Substitutions in a nanobody designed against a DUF493 domain-containing protein

The surface covered by the nanobody (VHH) on its target, a DUF493 domain-containing protein from Bacteroidota, comprised the N-terminal helix, part of a later helix, the C-terminal tail and nearby strand residues. It combined hydrophobic patches with charged side chains and accessible backbone. All structures and binding effects described here were computed rather than measured, and experiments might give different results.

Target sequence: METDTTEERLTRLLENQQWPLRYMFKFIVPNRDGNVDKVNQLMPSNGKLSYKHTPNLQYVSITCVAQMHSAEEIVGITSRVVAIPGAMAL

Starting nanobody sequence: QVQLVESGGGLVQAGGSLRLSCAASGRTSSLNIMGWFRQAPGKEREFVAAIVLSIGLTYYADSVKGRFTISRDNAKNTVYLQMNSLKPEDTAVYYCAAGRRLLSILTAVGYDYWGQGTQVTVSS

Predicted complex (target, then binder):
């Protein structure tokens, strides 16, 4: 449906899982303006974080593995991260 | 609001090459990403390649890395998938997809607009 948002589609994809589950967040952000710290502040407190720079150091790939309790938690975190200018969610 | 039209599919022998094209029309200024997915009979639609339109950053599925190249023309409304060293396992319907958000860019859920698909058949 043309009116569906990506967030709505992602929520529907995740709703039918058994909860809680281990979820892997993957983001790419521009390596500037404290963006890595901004992403870290949005991650679940019990998440296990890892980082990888692109070869030209312009971007940072951030991976966070955490136990999550609902589709809405996952989509909420993802939506807030992608609101950072230049951020991408994989 | 956006229409995607694929072309370039066909029958090719293993080891051969094909070039797929996807022309976007309509309100294309809202698009941030374009990509290719494929679906073989009895399988789920799978990610193949994507390009972030503003910066040209590309992503590939591991199964096609080194053999396929996604690119765009200077007019920025057409993307291409150059497929080299084709294998029978590459046989599928290939779909062009486009998205307004850079969210879930390696999965179908991240894409708002879809083409009708073009058949690629690789014979052994």
């Amino acid at each position: 449906m043309e009116t569906d948002t990506t967030e709505e589609r992602l929520t529907r994809l995740l709703e039918n899982q058994q909860w809680p589950l281990r979820y892997m967040f993957k983001f790419i952000v521009p390596n500037r303006d404290g963006n890595v710290d901004k992403v870290n502040q949005l991650m679940p407190s019990n998440g296990k974080l890892s980082y990888k720079h692109t070869p030209n150091l312009q971007y940072v790939s951030i991976t966070c593995v955490a136990q999550m309790h609902s589709a809405e938690e996952i989509v909420g975190i993802t939506s807030r991260v992608v609101a950072i200018p230049g951020a991408m969610a994989l | 609001q956006v229409q995607l039209v694929e072309s370039g599919g066909g029958l090719v022998q293993a080891g051969g090459s094909l070039r797929l094209s996807c022309a976007a029309s309509g309100r294309t200024s809202s698009l941030n990403i374009m990509g290719w997915f494929r679906q073989a009979p009895g399988k789920e639609r799978e990610f193949v390649a994507a390009i972030v339109l503003s910066i040209g950053l590309t992503y590939y599925a591991d199964s096609v890395k080194g053999r396929f190249t996604i690119s765009r023309d200077n007019a920025k409304n057409t993307v291409y998938l150059q497929m080299n060293s084709l294998k029978p396992e590459d046989t599928a319907v290939y779909y062009c997809a486009a998205g307004r958000r850079l969210l879930s860019i390696l999965t179908a859920v991240g894409y708002d607009y879809w083409g009708q698909g073009t058949q690629v058949t690789v014979s052994s």

Residues were numbered sequentially along each chain, without an antibody numbering scheme. In the starting model, CDR3 residues L102, S104 and I105 formed backbone hydrogen bonds with target A89, while L102 lay against target M88, and I105 and L106 against target L90. Binder L103 and V109 rested on the helices. Binder R101 formed a salt bridge with target E7, and target R9 engaged binder D112 and the backbones of V109 and Y111. In CDR2, I55 contacted target Y59, and the binder's own Y59 contacted target I28 and L90.

Each substitution was made in the best sequence so far, termed the working design, and compared with it. All substitutions were in the binder.

Design 1. Relative to the starting sequence, Y111E greatly lowered predicted affinity. The backbone of Y111, in CDR3, had been hydrogen-bonded to target R9, but the glutamate variant could not be placed reliably on the target. Glutamate has the same backbone groups, so that bond alone did not explain the result. The aromatic side chain may have supported the loop shape that presented the backbone to the target.

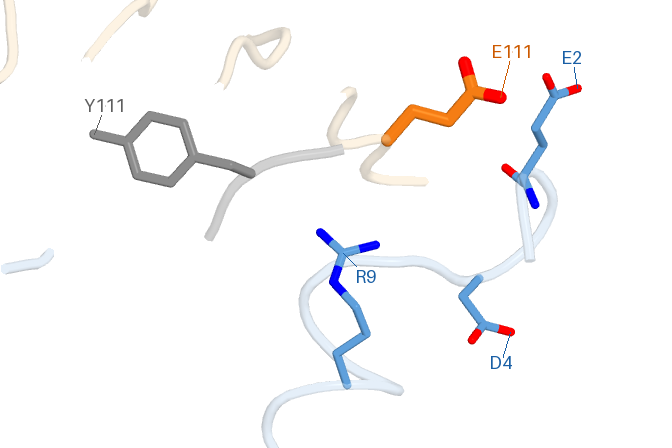
Y111E laid onto the earlier pose near target E2, D4 and R9, with the old side chain in gray, the new one in orange and target residues in blue. These views use one predicted model apiece and draw its polar contacts as dashes; only those that persist from model to model count as bonds in the text.

Design 2. Predicted affinity following I55V in CDR2 turned out higher. Isoleucine had packed against target Y59, whereas valine, shorter by a methylene group, only grazed target Y59 and M88. Binder V52 also gained a contact with M88. The smaller residue may have let CDR2 settle more favorably against this hydrophobic part of the tail. I55V was carried forward into the working design.

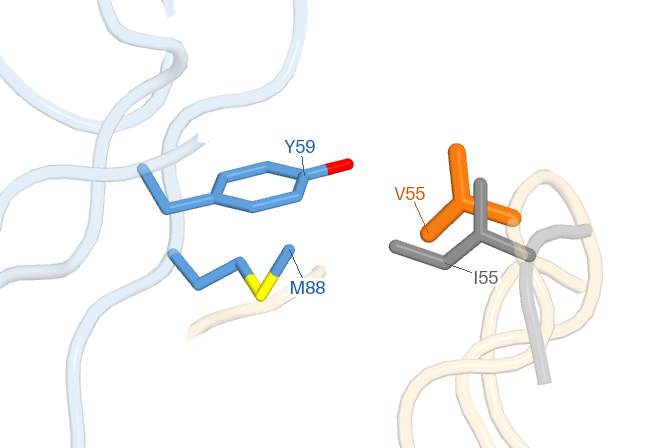
I55V with target Y59 and M88.

Design 3. The D112N variant gave a loss in predicted affinity. The CDR3 aspartate had formed a salt bridge with target R9, while asparagine made only marginal contact with target D4, T6 and R9. The hydrogen bond between the binder's Y111 backbone and R9 disappeared as well. Because asparagine preserves the approximate size of aspartate, the negative charge was probably what mattered, perhaps also by positioning the arginine for the neighboring bond. D112 was retained.

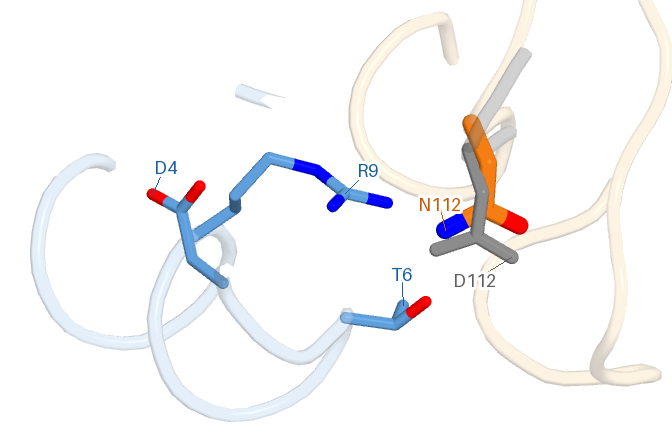
D112N with target D4, T6 and R9.

Design 4. Y111Q was predicted to strongly disfavor complex formation. The backbone hydrogen bond from this CDR3 position to target R9 could no longer be assessed, because no dependable binding arrangement emerged. Neutral glutamine thus fared much like glutamate, which argued against negative charge as the sole cause and pointed to loss of the tyrosine ring. Y111 was kept.

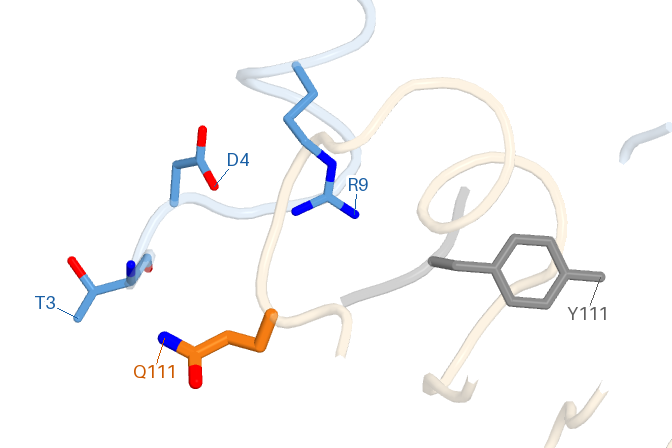
Y111Q superimposed on the earlier pose, with target T3, D4 and R9.

Design 5. With the working design as the baseline, L106P sharply lowered modelled affinity. The CDR3 leucine had rested against target L90. The variant adopted a different pose, in which proline contacted target A83. Proline restricts backbone geometry and lacks the reach of leucine, so both a distorted loop and lost hydrophobic packing were plausible causes. The substitution was discarded.

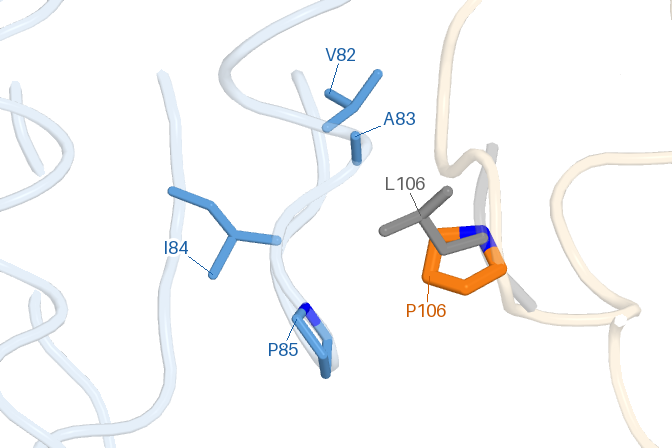
L106P with target V82, A83, I84 and P85, the previous binder being laid onto the new pose.

Design 6. Computed affinity after Y59V in CDR2 was essentially unchanged. In the working design, binder Y59 lay against target L90, whereas valine made no persistent contact with the target. The tyrosine contact therefore appeared to contribute little, possibly because binder I105 and L106 also covered L90. With no clear advantage, the substitution was not adopted.

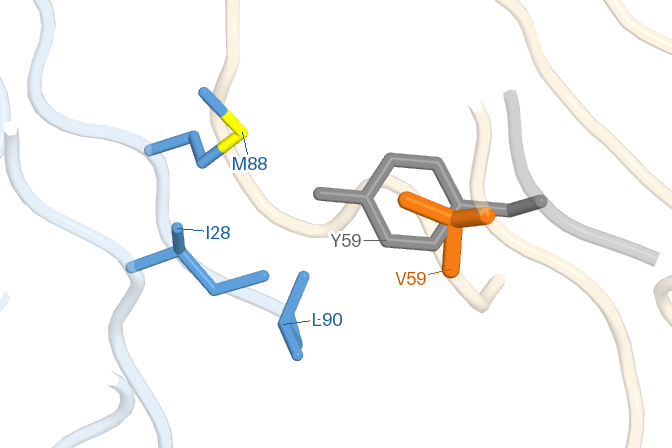
Binder Y59V with target I28, M88 and L90.

Design 7. The L102I variant showed a drop in predicted affinity. Like leucine, isoleucine at this CDR3 position packed against target M88 and hydrogen-bonded to the backbone of target A89. However, binder I105 lost its own backbone bond to A89. Moving the side-chain branch closer to the main chain may have disturbed the alignment of the loop along the tail. The working design kept L102.

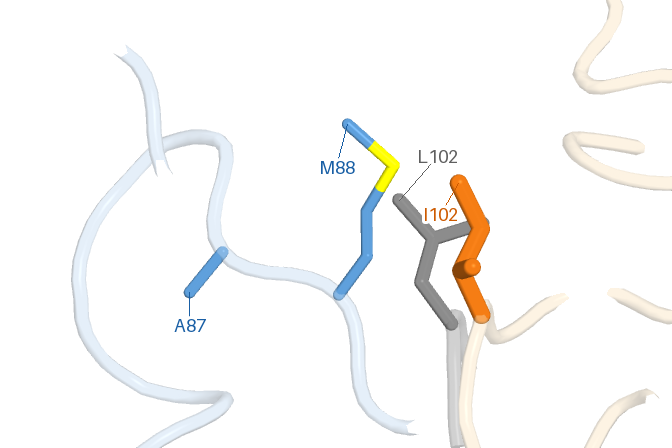
L102I with target A87 and M88.

Design 8. G110Y was expected to make complex formation much less favorable. G110, in CDR3, had only brushed target T6 and R9, yet with tyrosine the position of the nanobody became uncertain. The glycine lay between binder V109 and Y111, whose backbones both bonded to R9. There may have been too little room for a ring beside the helix, or the loop may have needed backbone angles that glycine adopts most easily. The substitution was rejected.

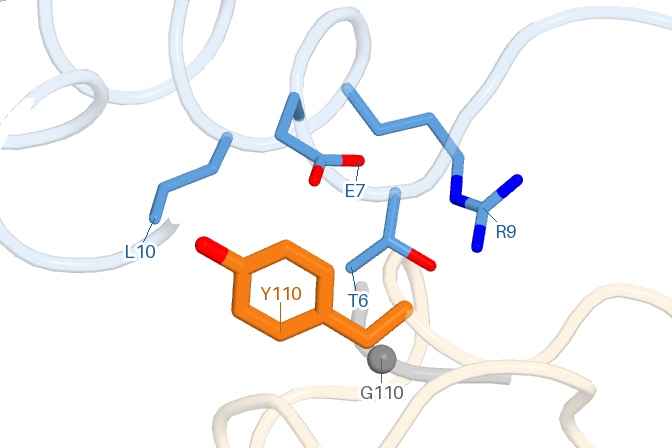
G110Y overlaid on the earlier pose, with target T6, E7, R9 and L10.

Design 9. Compared with the working design, G110H greatly reduced predicted affinity. The light contact of glycine with target T6 and R9 again gave way to a poorly defined complex. Histidine is smaller than tyrosine but still adds a ring and limits backbone freedom, so the result did not distinguish crowding from conformational strain. Glycine remained in place.

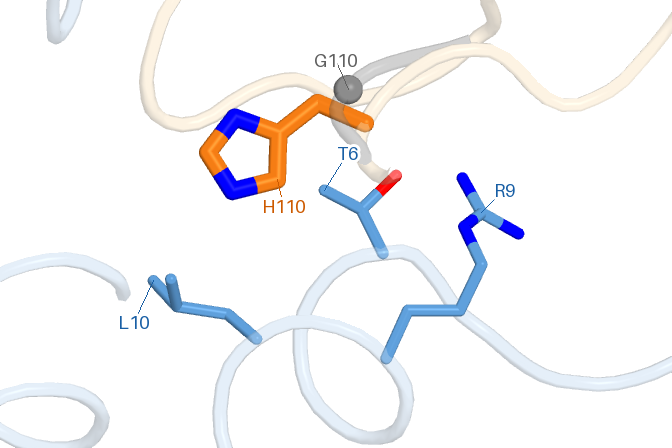
G110H overlaid on the earlier pose, with target T6, R9 and L10.

Design 10. Modelled affinity following R101A proved far lower. The CDR3 arginine had formed a salt bridge with target E7 on the N-terminal helix, and the alanine variant had no reliable orientation on the target. Alanine offers neither the charge nor the length to pair with the glutamate, suggesting that this ion pair helped anchor the loop. R101 was retained.

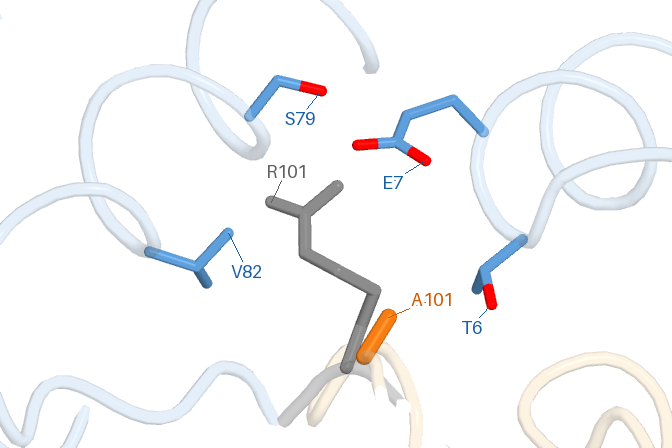
R101A laid onto the earlier pose, with target T6, E7, S79 and V82.

Design 11. The I105Y variant produced a large loss in predicted affinity. This CDR3 isoleucine had both paired with the backbone of target A89 and packed against target L90. No convincing complex was obtained with tyrosine, so its contacts were unknown. Its longer, more polar side chain may not have fitted against L90 while the backbones remained within bonding distance. The working design was unchanged.

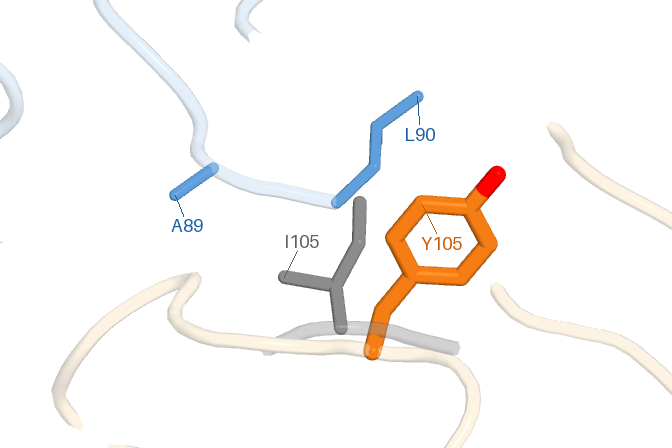
I105Y superimposed on the earlier pose, with target A89 and L90.

Design 12. L103M was predicted to favor complex formation. Leucine and methionine at this CDR3 position contacted the same target residues: T6 and E7 on the N-terminal helix, and T78 and V82 on the later helix. The contacts alone therefore did not explain the gain. Unbranched, flexible methionine may have conformed better to the space between the helices. L103M joined I55V in the working design.

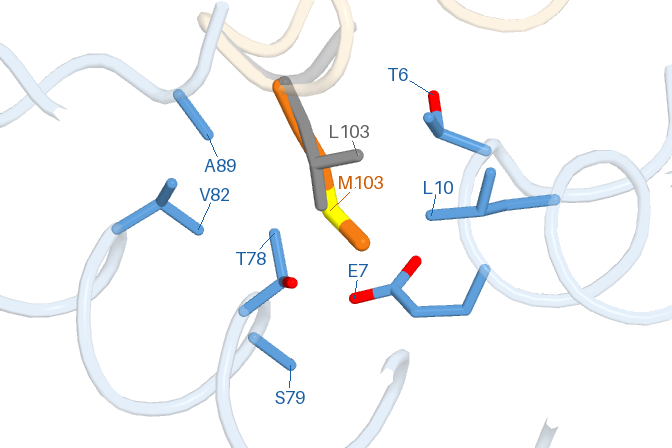
L103M with target T6, E7, L10, T78, S79, V82 and A89.

Design 13. Against the updated working design, L106G markedly lowered computed affinity. It removed the CDR3 side chain that had packed against target L90, and the nanobody could no longer be positioned with confidence. Glycine loosens a backbone whereas proline stiffens it, so their similar outcomes suggested a shared cause in the loss of a side chain able to reach L90. The substitution was dropped.

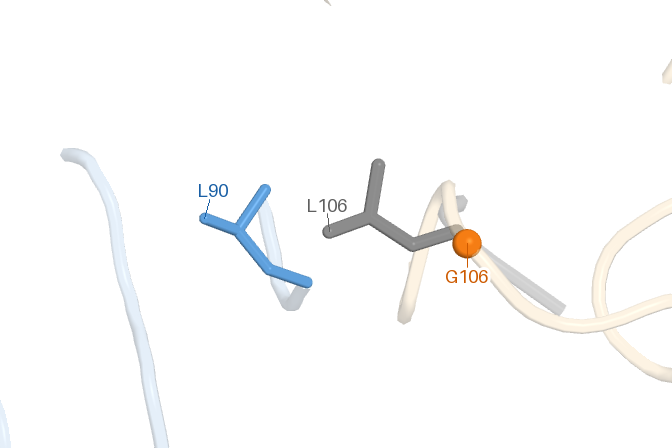
L106G laid onto the earlier pose, with target L90.

Design 14. Predicted affinity after L106F came out lower. Phenylalanine preserved the contact with target L90, but packing in CDR2 shifted: binder Y59 exchanged target L90 for M88, and binder L57 lost its contact with M88. Keeping a hydrophobic side chain on L90 may have made the penalty milder than with glycine or proline, while the larger ring seemed to disturb its neighbors. L106 was kept.

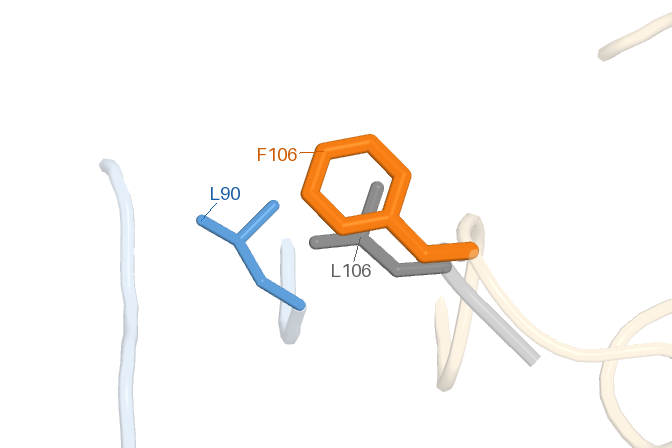
L106F with target L90.

Design 15. The V109W variant showed a steep fall in predicted affinity. The CDR3 valine had nestled against target R9, L10 and L13 on the N-terminal helix. Tryptophan kept the backbone hydrogen bond to R9 but packed only against L13. The indole was probably too large to sit closely on this face of the helix, and the surviving hydrogen bond did not appear to compensate. V109 was retained.

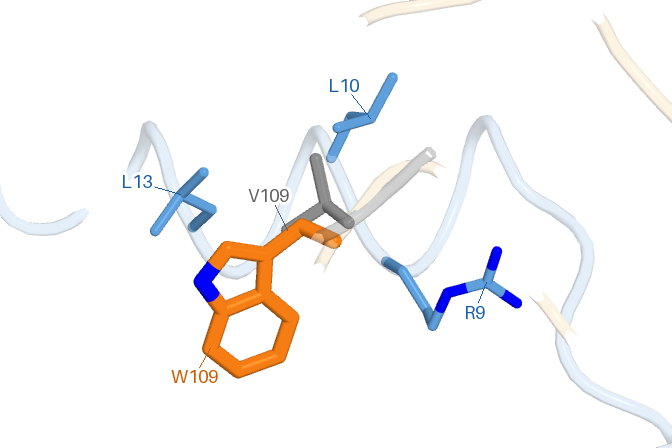
V109W with target R9, L10 and L13.

Design 16. R100N was predicted to leave complex formation largely unaffected. In the working design, this CDR3 arginine formed a salt bridge with target E2, whereas asparagine had no lasting target contact. E2 lay in a loop at the start of the chain, where mobility and exposure to water may have made an ion pair worth less than that between binder R101 and target E7. The substitution was not carried forward.

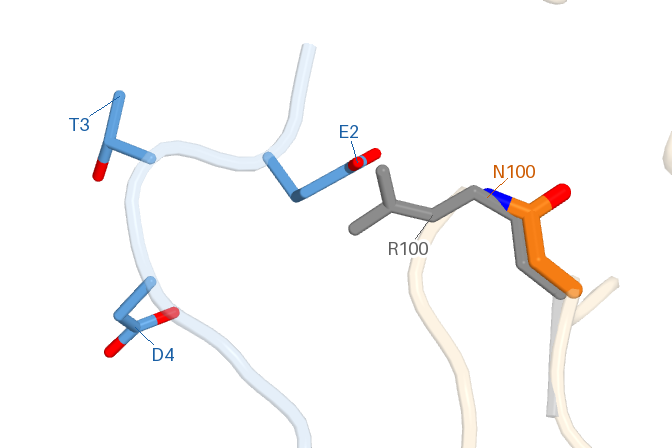
R100N with target E2, T3 and D4.

Design 17. Relative to the working design, L102G lowered modelled affinity. Glycine maintained the backbone hydrogen bond from CDR3 to target A89 but gave up the packing against target M88, and binder L57 lost contact with M88 too. Backbone pairing thus appeared to work best alongside a hydrophobic cluster around the methionine. The substitution was set aside.

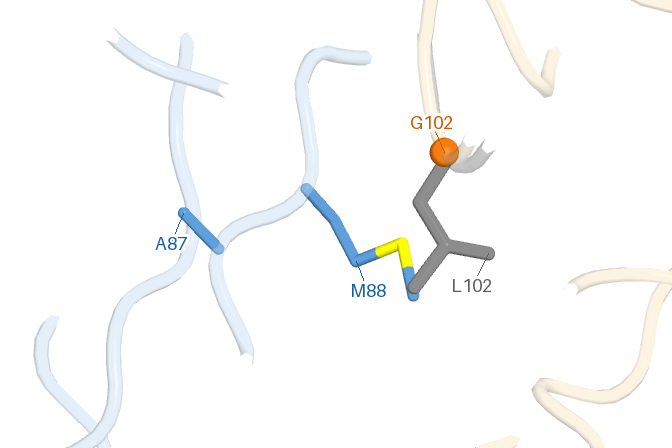
L102G with target A87 and M88.

Design 18. Computed affinity following L102F turned out lower. Phenylalanine reproduced both the packing of leucine against target M88 and its backbone bond to target A89, so the contacts offered no direct explanation. Together with the isoleucine and glycine variants, the result suggested that the size and shape of leucine mattered beyond hydrophobicity alone. L102 was retained.

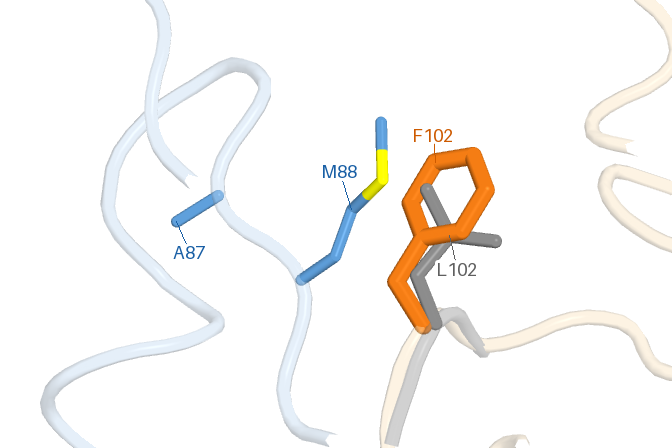
L102F with target A87 and M88.

The best design overall carried I55V and L103M. It was predicted to bind far better than the starting nanobody, and its interface was modelled with confidence.

Final nanobody sequence: QVQLVESGGGLVQAGGSLRLSCAASGRTSSLNIMGWFRQAPGKEREFVAAIVLSVGLTYYADSVKGRFTISRDNAKNTVYLQMNSLKPEDTAVYYCAAGRRLMSILTAVGYDYWGQGTQVTVSS

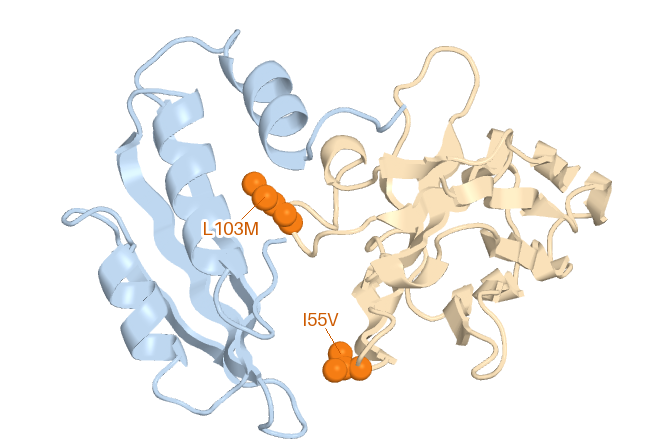
The final complex, with the target in pale blue, the binder in pale orange and the side chains introduced by I55V and L103M as orange spheres.

Taken together, the predictions favored a binder whose CDR3 paired with the backbone of the target's tail at A89 and covered the flanking side chains with medium-sized aliphatic residues: L102 on target M88, and I105 and L106 on target L90. On the helices, they preferred methionine to leucine at binder position 103 and compact valine to tryptophan at 109. They also favored a positive charge at binder position 101 facing target E7 and a negative charge at 112 facing target R9, with binder G110 and Y111 preserved, probably for the fit and shape of the loop. In CDR2, valine was preferred to isoleucine at position 55, with binder V52 and L57 resting on target M88. Binder Y59 and R100 each tolerated the one replacement tested.

The predictions argued against aromatic residues at binder positions 102, 105, 106, 109 and 110, glycine at 102 or 106, isoleucine at 102, proline at 106, and glutamate or glutamine at 111. They likewise disfavored removing the charge of R101 or D112. Both predicted gains came from modest changes in hydrophobic side-chain shape that left the backbone pairing and the salt bridges to the N-terminal helix intact.